Shaping a nanobody for an iron-molybdenum cofactor biosynthesis domain

The target is a dinitrogenase iron-molybdenum cofactor biosynthesis domain-containing protein from the archaeal order Methanobacteriales, and the sequence may cover just one domain of it. The site spans a helix, neighboring strands and the loops around them.

Target sequence: MKIAIASQGREIESQTSDLFGRSRDFIILKMVDDKIITIESVENPFRKDKAAGNLAAQFLAGENINILITGKLGHVALRVLNNASITAYKSHRGTVKQNINLYQQGKLTKLSNLQAGFPTGK

The binder is a nanobody of 118 residues, with three variable loops (CDR1, CDR2 and CDR3) on a framework.

Starting sequence: QVQLVESGGGLVQAGGSLRLSCAASGSISRALFAGWYRQAPGKERELVAAIFAANGNPYYADSVKGRFTISRDNAKNTVYLQMNSLKPEDTAVYYCAARFRGRRPVYWGQGTQVTVSS

The predicted pose of the binder on its target:
């Protein structure tokens, strides 16, 4: 299972990003039996672009991830992710590491169109 | 590991055309994302055009829609930016960027200068 986390930095100790499209990096984990096998970061090249959320979602759609843990994102981005079979969960304020633990404990809320952020392309 | 090399920049009169090329040392058919950015002096870098493996429709910035066309030639491992009806405000260094399947980083070229004189 591969999990991506929207992050403000390159490290598992980095804070999560409040806005999906404005993330500095995506931290990508490979998980087997609830153990982290690999950790890598991928720069978000779209974080300063006008359509950052939509572009970042299209970028991630090609990464073979199953789960995204993220801050606020718009309906367009969520649709792109769902069409790529990526399930999005709402991050809590805190570090990437803290949010991984919360996900493993089943404490993160799944994002849906009712819980997606703004209707605009954030 | 992967190198992106831009070419085709230069000096051109307003209203003219240029075609930029971005040659990849890896297989461009495996690019999850390929695009062109530009940066003018004193300005932030902006995305001009992009193609994604997951979506067949190219993205264009509003400032270049109808004038610029991004394309990919998989046989030549090359991404192109056809720039028509050039304006002085298109003057910038143009950078190719790509993300490849099975490779970790976003790769960037060194840039090619485009100068549009009035």
């Amino acid at each position: 299972m591969k999990i991506a986390i929207a992050s403000q930095g390159r490290e598992i100790e980095s804070q999560t990003s409040d806005l999906f499209g404005r993330s500095r990096d995506f931290i990508i984990l490979k998980m087997v039996d609830d153990k982290i096998i690999t950790i890598e970061s991928v720069e978000n090249p779209f974080r300063k672009d006008k359509a950052a959320g939509n572009l970042a979602a299209q970028f991630l759609a090609g990464e073979n991830i199953n789960i995204l843990i993220t801050g606020k994102l718009g309906h367009v981005a969520l649709r792109v992710l769902n069409n790529a079979s990526i399930t999005a969960y709402k991050s809590h304020r805190g570090t990437v590491k803290q949010n991984i633990n919360l996900y493993q404990q089943g404490k993160l809320t799944k994002l849906s169109n009712l819980q997606a952020g703004f209707p605009t392309g954030k | 590991q992967v190198q992106l090399v831009e070419s085709g920049g230069g000096l051109v009169q307003a209203g003219g055309s240029l075609r930029l090329s971005c040659a990849a040392s890896g297989s461009i058919s495996r690019a999850l994302f390929a695009g062109w950015y530009r940066q003018a002096p004193g300005k932030e870098r902006e995305l001009v055009a992009a193609i994604f493996a997951a979506n067949g429709n190219p993205y264009y910035a509003d400032s270049v829609k109808g004038r610029f066309t991004i394309s990919r030639d998989n046989a030549k491992n090359t991404v192109y930016l056809q720039m028509n009806s050039l304006k002085p405000e298109d003057t910038a260094v143009y950078y190719c960027a790509a993300r490849f399947r099975g490779r970790r980083p976003v790769y960037w070229g060194q840039g090619t200068q485009v100068t549009v004189s009035s």

Residues are numbered sequentially along each chain, without an antibody numbering scheme, and every mutation is in the binder. All structures here, and all judgments of whether binding rises, falls or holds, come from computation rather than measurement. Each mutant is made from, and compared with, the best design so far, which is initially the starting sequence.

1. Does Leu32His + Ala54Leu + Asn55Leu + Arg104Asp make the predicted association less stable? Beforehand, binder Leu32 and Ala54 lie against target Gly62 and Ala61 respectively, binder Asn55 hydrogen-bonds to target Gln58, and binder Arg104 forms a salt bridge with target Glu40. Yes, the predicted association becomes far less stable, and the mutant cannot be placed reliably. Putting an aspartate near a glutamate and giving up a hydrogen bond could both hurt, but no single mutation can be blamed.

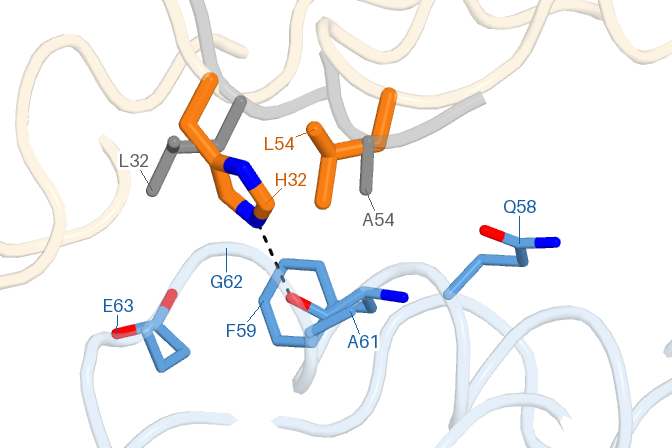
Leu32His and Ala54Leu near target Gln58, Phe59, Ala61, Gly62 and Glu63, with old side chains gray, new ones orange and target residues blue. In every panel, a dashed line is a polar contact in that particular model; the text counts only contacts that most of the models share.

2. Does Phe33Leu raise predicted binding? Binder Phe33, in CDR1, rests against target Phe46 and Phe59. It doesn't; predicted binding falls, and no dependable complex emerges. Leucine is also hydrophobic, so its particular shape may fit poorly in these surroundings, though there are no contacts to confirm this.

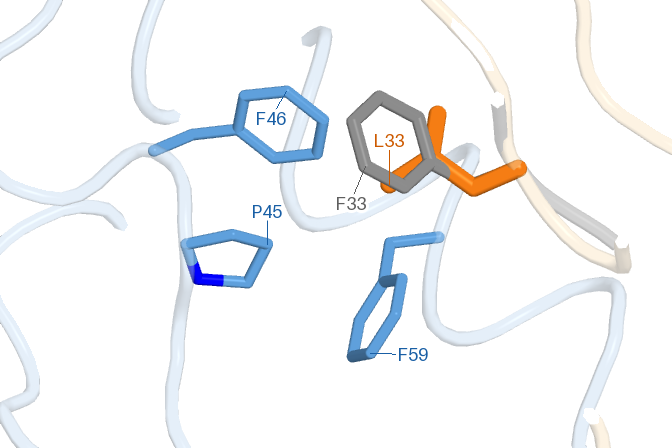
Phe33Leu beside target Pro45, Phe46 and Phe59.

3. Is Val106Ile predicted to be a stronger binder than the best design so far, or a weaker one? Binder Val106, in CDR3, touches target Pro45 and Phe59. Neither; it is predicted to bind about equally, and valine stays. Isoleucine keeps the contact with Pro45 but not Phe59, so the extra carbon seems to add nothing useful.

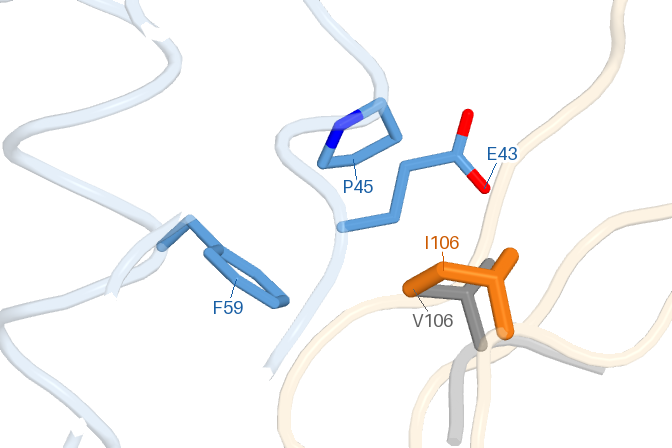
Val106Ile beside target Glu43, Pro45 and Phe59.

4. Does Arg99Leu render the binder less effective in the model? Binder Arg99, in CDR3, lies across target Val42 and Phe59 and forms a salt bridge with target Glu63. No, it is predicted to bind more effectively, and this becomes the best design so far. Leu99 nestles against target Pro45 and Phe59, a nonpolar surface that probably suits it better than a charged side chain. Binder Arg101 gains a salt bridge to target Glu40, and binder Leu32 moves from target Gly62 to Phe59. The gain comes despite framework Tyr37 and Leu47 losing their hydrogen bonds to the target.

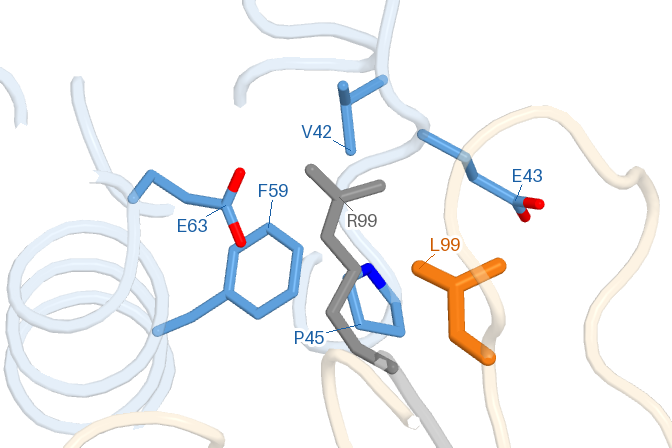
Arg99Leu among target Val42, Glu43, Pro45, Phe59 and Glu63.

5. Does Phe52Ala make the modelled association less stable? Binder Phe52, in CDR2, presses against target Phe46, Gln58 and Phe59. Yes, the modelled association becomes much less stable, with no trustworthy binding arrangement. A methyl group presumably cannot cover the hydrophobic surface that the ring covers.

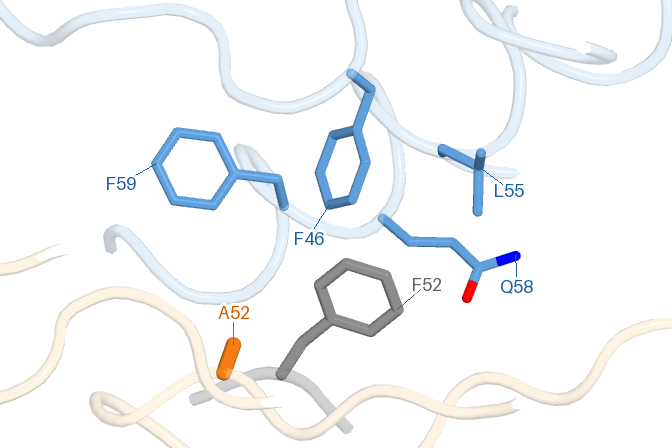
Phe52Ala facing target Phe46, Leu55, Gln58 and Phe59.

6. Does Arg101Thr raise computed binding? Binder Arg101, in CDR3, forms salt bridges with target Glu40 and Glu63, although it also sits near the like charge of target Lys2. It doesn't; computed binding drops. Threonine only grazes target Gly62, and the binder shifts: its Phe33 and Phe52 leave target Phe59, its Leu47 leaves target Phe46, and Phe52 picks up target Leu55. The salt bridges likely help hold the hydrophobic contacts in register.

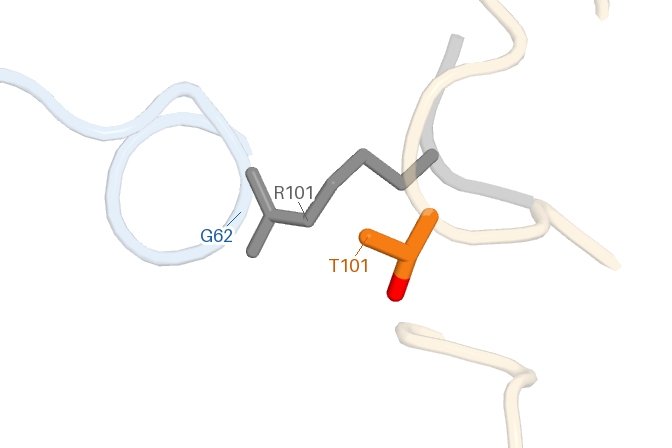
Arg101Thr near target Gly62, with the old binder laid onto the new pose.

7. Is Phe33Val a stronger or a weaker binder in the prediction? In the best design so far, binder Phe33 touches target Pro45, Phe46 and Phe59. Neither; predicted binding is equivalent, and the mutation is not kept. Valine still reaches both phenylalanines, and binder Tyr37 gains contact with target Asp49. A ring thus appears unnecessary here. The earlier leucine result may reflect its different branching, or the fact that the binder then still had Arg99.

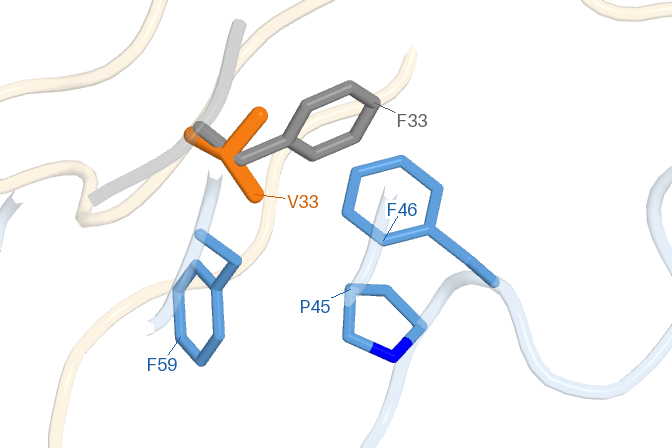
Phe33Val beside target Pro45, Phe46 and Phe59.

8. Does Leu32Lys + Phe52Tyr + Ala53Ser + Leu99Ser render the binder less effective, as modelled? Binder Leu32, Phe52 and Leu99 all touch target Phe59, with Phe52 also meeting target Phe46 and Gln58, and Leu99 target Pro45. Binder Ala53 just brushes target Gly62. Yes, it is predicted to be far less effective, and its placement is uncertain. Every mutation adds polarity around a largely nonpolar patch, which may make that patch harder to bury, but their effects cannot be separated.

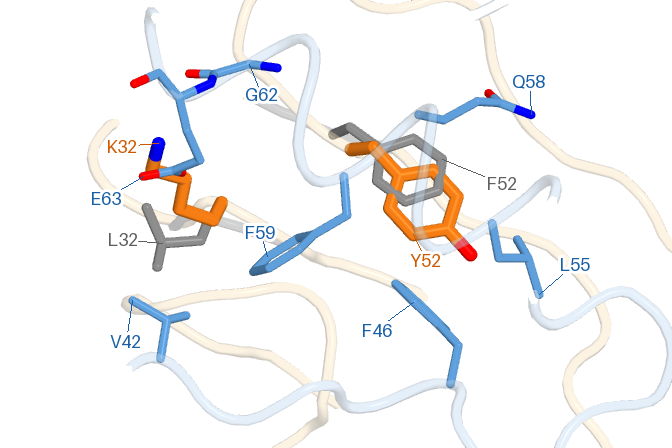
Phe52Tyr and Leu32Lys near target Val42, Phe46, Gln58, Phe59 and Glu63, with the mutant laid onto the earlier design's pose.

9. Does Phe33Val + Ala54Gly + Arg103Gln + Arg104Tyr make the predicted association less stable? Binder Phe33 touches target Pro45, Phe46 and Phe59, binder Ala54 skims target Ala61 and Gly62, and binder Arg103 has no steady partner. Binder Arg104 now forms a salt bridge with target Asp25 and touches target Glu43 and Arg10, with the positive charges of Arg10 and target Arg24 close by. No, predicted stability is about the same, and the set is not kept. Val33 holds both phenylalanines, Gly54 skims Gly62, and Gln103 stays free. Tyr104 hydrogen-bonds to Asp25 and lies against target Arg10, Val42 and Glu43, while binder Val106 gains a backbone hydrogen bond to Glu43. These additions and the relief of repulsion may only offset the lost salt bridge.

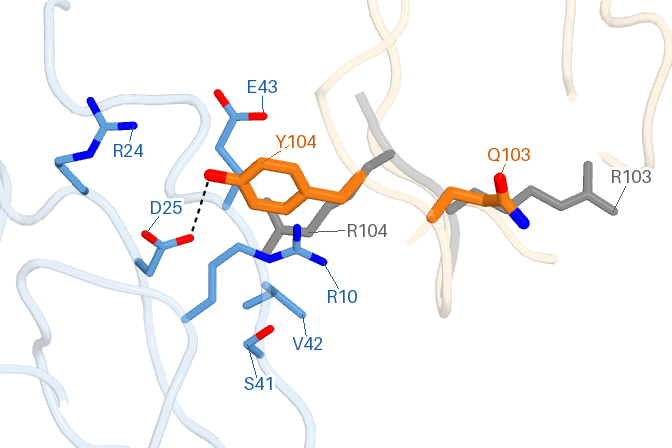
Arg104Tyr and Arg103Gln near target Arg10, Arg24, Asp25, Val42 and Glu43.

10. Does Arg101Tyr raise predicted binding? Binder Arg101 still pairs with target Glu40 and Glu63, close to target Lys2. It doesn't; it lowers predicted binding. Tyrosine makes only glancing contact with target Gly62. Binder Leu32 and Phe33 lose target Phe59, and binder Leu99 loses target Pro45, which binder Val106 picks up. Since a small and a large neutral residue both fare worse, the positive charge is probably what matters.

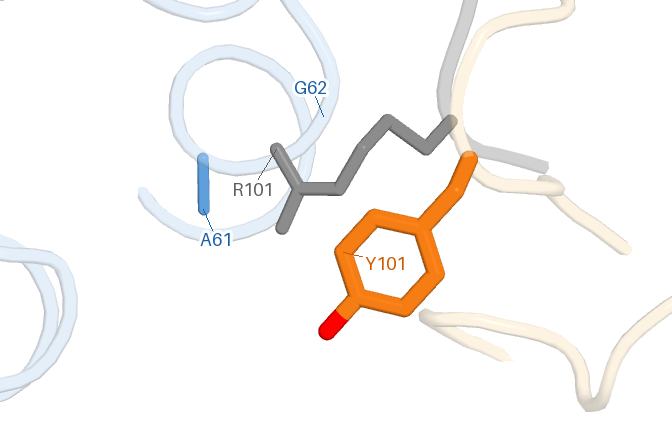
Arg101Tyr near target Ala61 and Gly62, with the old binder laid onto the new pose.

11. Which better describes Phe52Tyr + Tyr59Trp + Arg101Thr + Arg104Glu in the model, a stronger binder or a weaker one? Binder Phe52 meets target Phe46, Gln58 and Phe59, and binder Tyr59 meets target Ala51 and Leu55. Binder Arg101 pairs with target Glu40 and Glu63, and binder Arg104 with target Asp25. A much weaker one, by prediction, with no reliable docking position. Arg101Thr is already unfavorable alone, and a glutamate near Asp25 may add repulsion. The aromatic swaps cannot be judged separately.

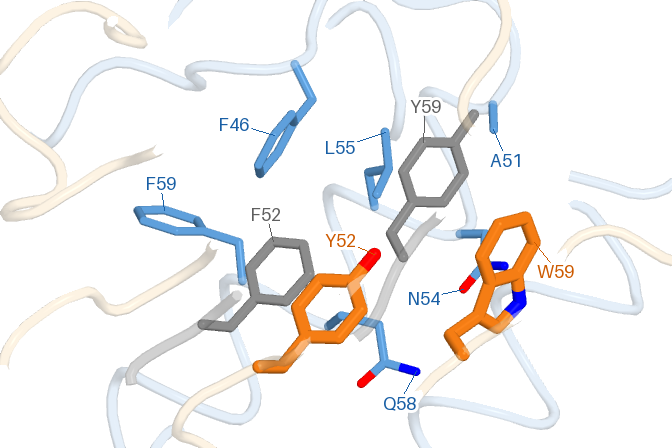
Phe52Tyr and Tyr59Trp near target Phe46, Ala51, Leu55, Gln58 and Phe59.

12. Does Leu32Arg render the binder less effective in the computation? Binder Leu32, in CDR1, leans on target Phe59. No, it is predicted to bind far more effectively, and becomes the best design so far. Arg32 forms salt bridges with target Glu40 and Glu63 while lying along target Val42 and Phe59. Arginine likely suits this boundary because its hydrocarbon stem covers nonpolar surface and its tip reaches the acids. Binder Arg101 gives up Glu40 and escapes target Lys2, and binder Tyr37, Ala53 and Val106 gain contact with target Asp49, Gly62 and Pro45 respectively.

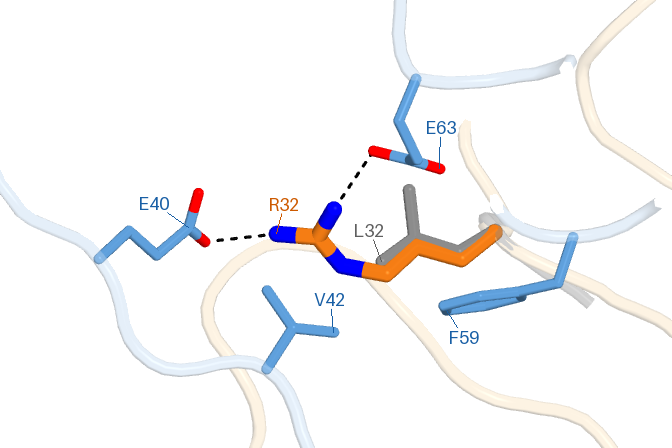
Leu32Arg among target Glu40, Val42, Phe59 and Glu63.

13. Does Ala54Gly make the computed association less stable? Binder Ala54, in CDR2, lightly touches target Ala61 and Gly62. No, the computed association becomes more stable, and the mutation is carried forward. Glycine merely brushes Gly62, so the contacts do not explain the gain. It may let the loop bend more comfortably beside the target helix.

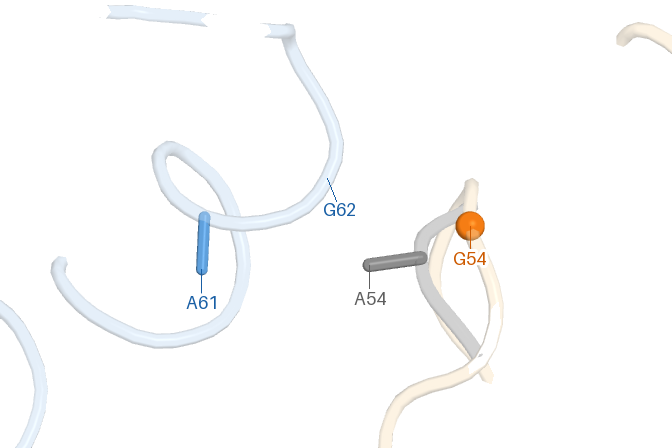
Ala54Gly beside target Ala61 and Gly62.

14. Does Ala31Ile + Phe33Val + Arg104Tyr + Pro105Gly raise modelled binding? Binder Ala31 has no lasting contact, binder Phe33 touches target Pro45 and Phe46, and binder Pro105 grazes target Glu43. Binder Arg104 pairs with target Asp25 but lies against the like-charged target Arg10. It does; predicted binding improves, and all four mutations are carried forward. Val33 touches target Phe46 and Phe59. Tyr104 hydrogen-bonds to Asp25 and lies against target Arg10, Ser41 and Glu43, while Ile31 stays free and Gly105 still grazes Glu43. Binder Ala50 reaches Phe46, and binder Asn57 gains a backbone hydrogen bond to target Gln58. A neutral ring plausibly suits the mixed charges around position 104, but Phe33Val and Arg104Tyr also appeared in a mutant with no predicted gain, so the credit belongs to the set.

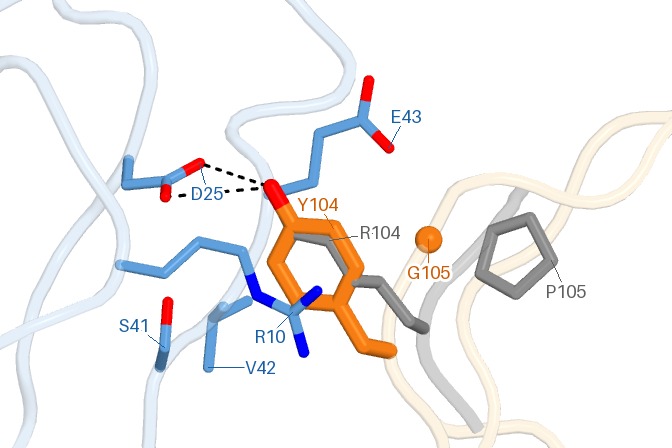
Arg104Tyr and Pro105Gly near target Arg10, Asp25, Ser41, Val42 and Glu43.

15. Is Phe52Leu expected to be a stronger binder or a weaker one? Binder Phe52 continues to span target Phe46, Gln58 and Phe59. A weaker one, according to the model. Leucine keeps Phe46 and Gln58 but misses Phe59. Binder Val33 and Ala50 also lose Phe46, and binder Asn57 loses its hydrogen bond. Together with the alanine result, this suggests that the position needs the breadth of a ring.

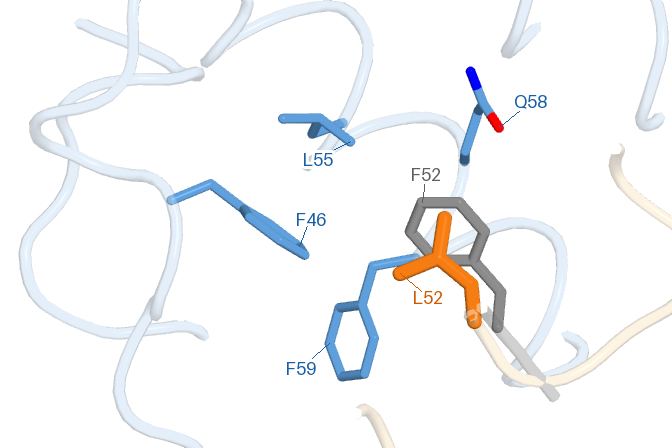
Phe52Leu facing target Phe46, Leu55, Gln58 and Phe59.

16. Does Val33Ile render the binder less effective, as predicted? Binder Val33 sits against target Phe46 and Phe59. No; it is predicted to be about equally effective, and valine stays. Isoleucine touches the same residues. Binder Tyr37 gains a hydrogen bond to the backbone of target Pro45 and binder Tyr59 reaches target Ala51, while binder Asn57 loses its bond to target Gln58. Either side chain, branched close to the backbone, appears to fit.

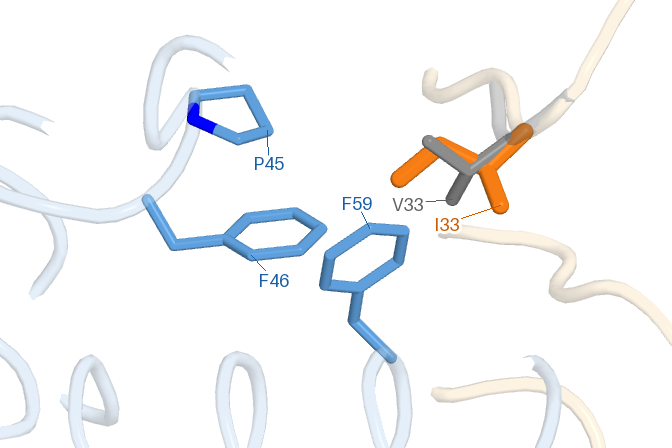
Val33Ile beside target Pro45, Phe46 and Phe59.

17. Does Phe52Arg + Asn57Asp + Tyr59Lys + Val106Phe make the predicted association less stable? Binder Phe52 covers target Phe46, Gln58 and Phe59, binder Asn57 has a backbone hydrogen bond to Gln58, and binder Tyr59 touches target Leu55. Binder Val106 touches target Pro45 and Glu43, with a backbone hydrogen bond to the latter. Yes, the predicted association becomes far less stable, and no convincing complex forms. Charges on the hydrophobic face are a likely cause, and phenylalanine may crowd position 106, but none of these mutations is isolated.

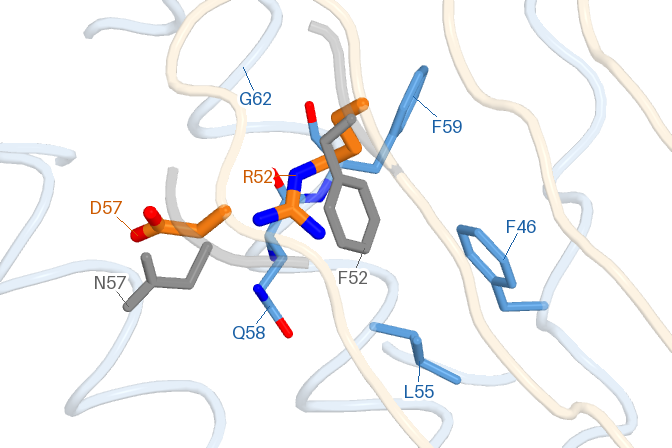
Phe52Arg and Asn57Asp near target Phe46, Leu55, Gln58, Phe59 and Gly62, with the mutant laid onto the earlier design's pose.

18. Does Arg32Leu raise computed binding? Binder Arg32 forms salt bridges with target Glu40 and Glu63 and lies against target Phe59. It doesn't; computed binding declines. Leucine only skims target Val42, Phe59 and Glu63. Binder Arg101 and the backbone of binder Gly102 take up Glu40, but Arg101 again approaches target Lys2, and binder Ala50 and Asn57 lose their contacts. This reversal supports the inference that position 32 benefits from arginine's reach and charge.

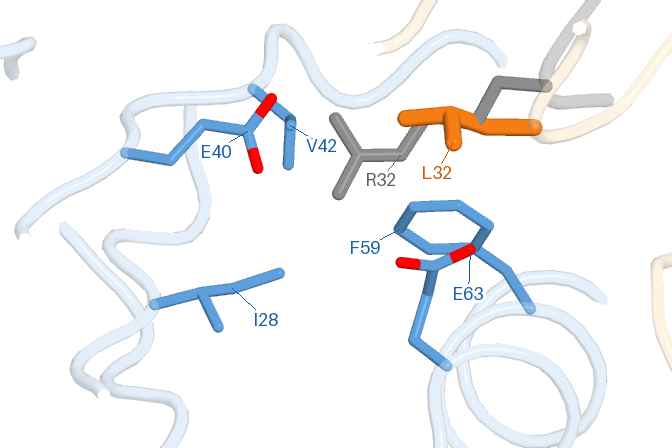
Arg32Leu among target Ile28, Glu40, Val42, Phe59 and Glu63.

The best design overall is mutant 14, which differs from the start by Ala31Ile + Leu32Arg + Phe33Val + Ala54Gly + Arg99Leu + Arg104Tyr + Pro105Gly. It is predicted to bind far better than the starting nanobody, and its interface is modelled with confidence.

Final sequence: QVQLVESGGGLVQAGGSLRLSCAASGSISRIRVAGWYRQAPGKERELVAAIFAGNGNPYYADSVKGRFTISRDNAKNTVYLQMNSLKPEDTAVYYCAALFRGRYGVYWGQGTQVTVSS

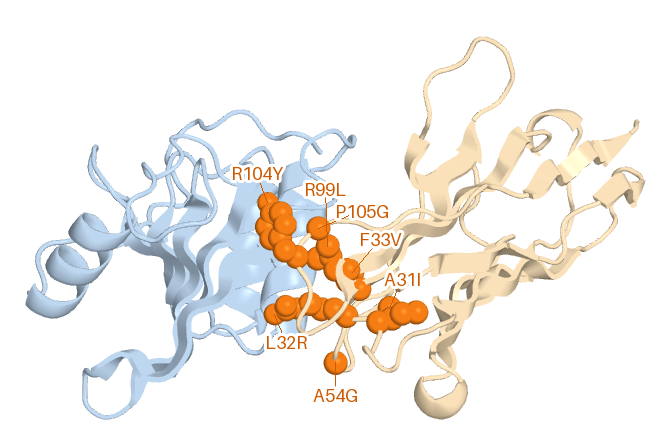
The whole final complex, with the target pale blue, the binder pale orange and the side chains that differ from the start as orange spheres.

What does this target want from a binder? The predictions favor nonpolar cover for target Pro45, Phe46, Leu55 and Phe59. That means phenylalanine at binder position 52, leucine at 99, and valine, isoleucine or phenylalanine at 33. Valine or isoleucine serves at 106, and binder Leu47, Ala50 and Tyr59 complete the patch.

Beside it, the predictions favor arginines at binder positions 32 and 101, facing the acidic pair of target Glu40 and Glu63. Glycine is favored at binder position 54. Tyrosine at 104 fits between target Arg10 and Asp25, though its own contribution is not isolated.

The predictions argue against shrinking binder Phe52 or removing the charge at 32 or 101, and against leucine at 33, at least alongside Arg99. Less certainly, since the evidence comes from combined mutations, they also discourage an acid at binder position 104 and polar or charged side chains over the target's hydrophobic patch.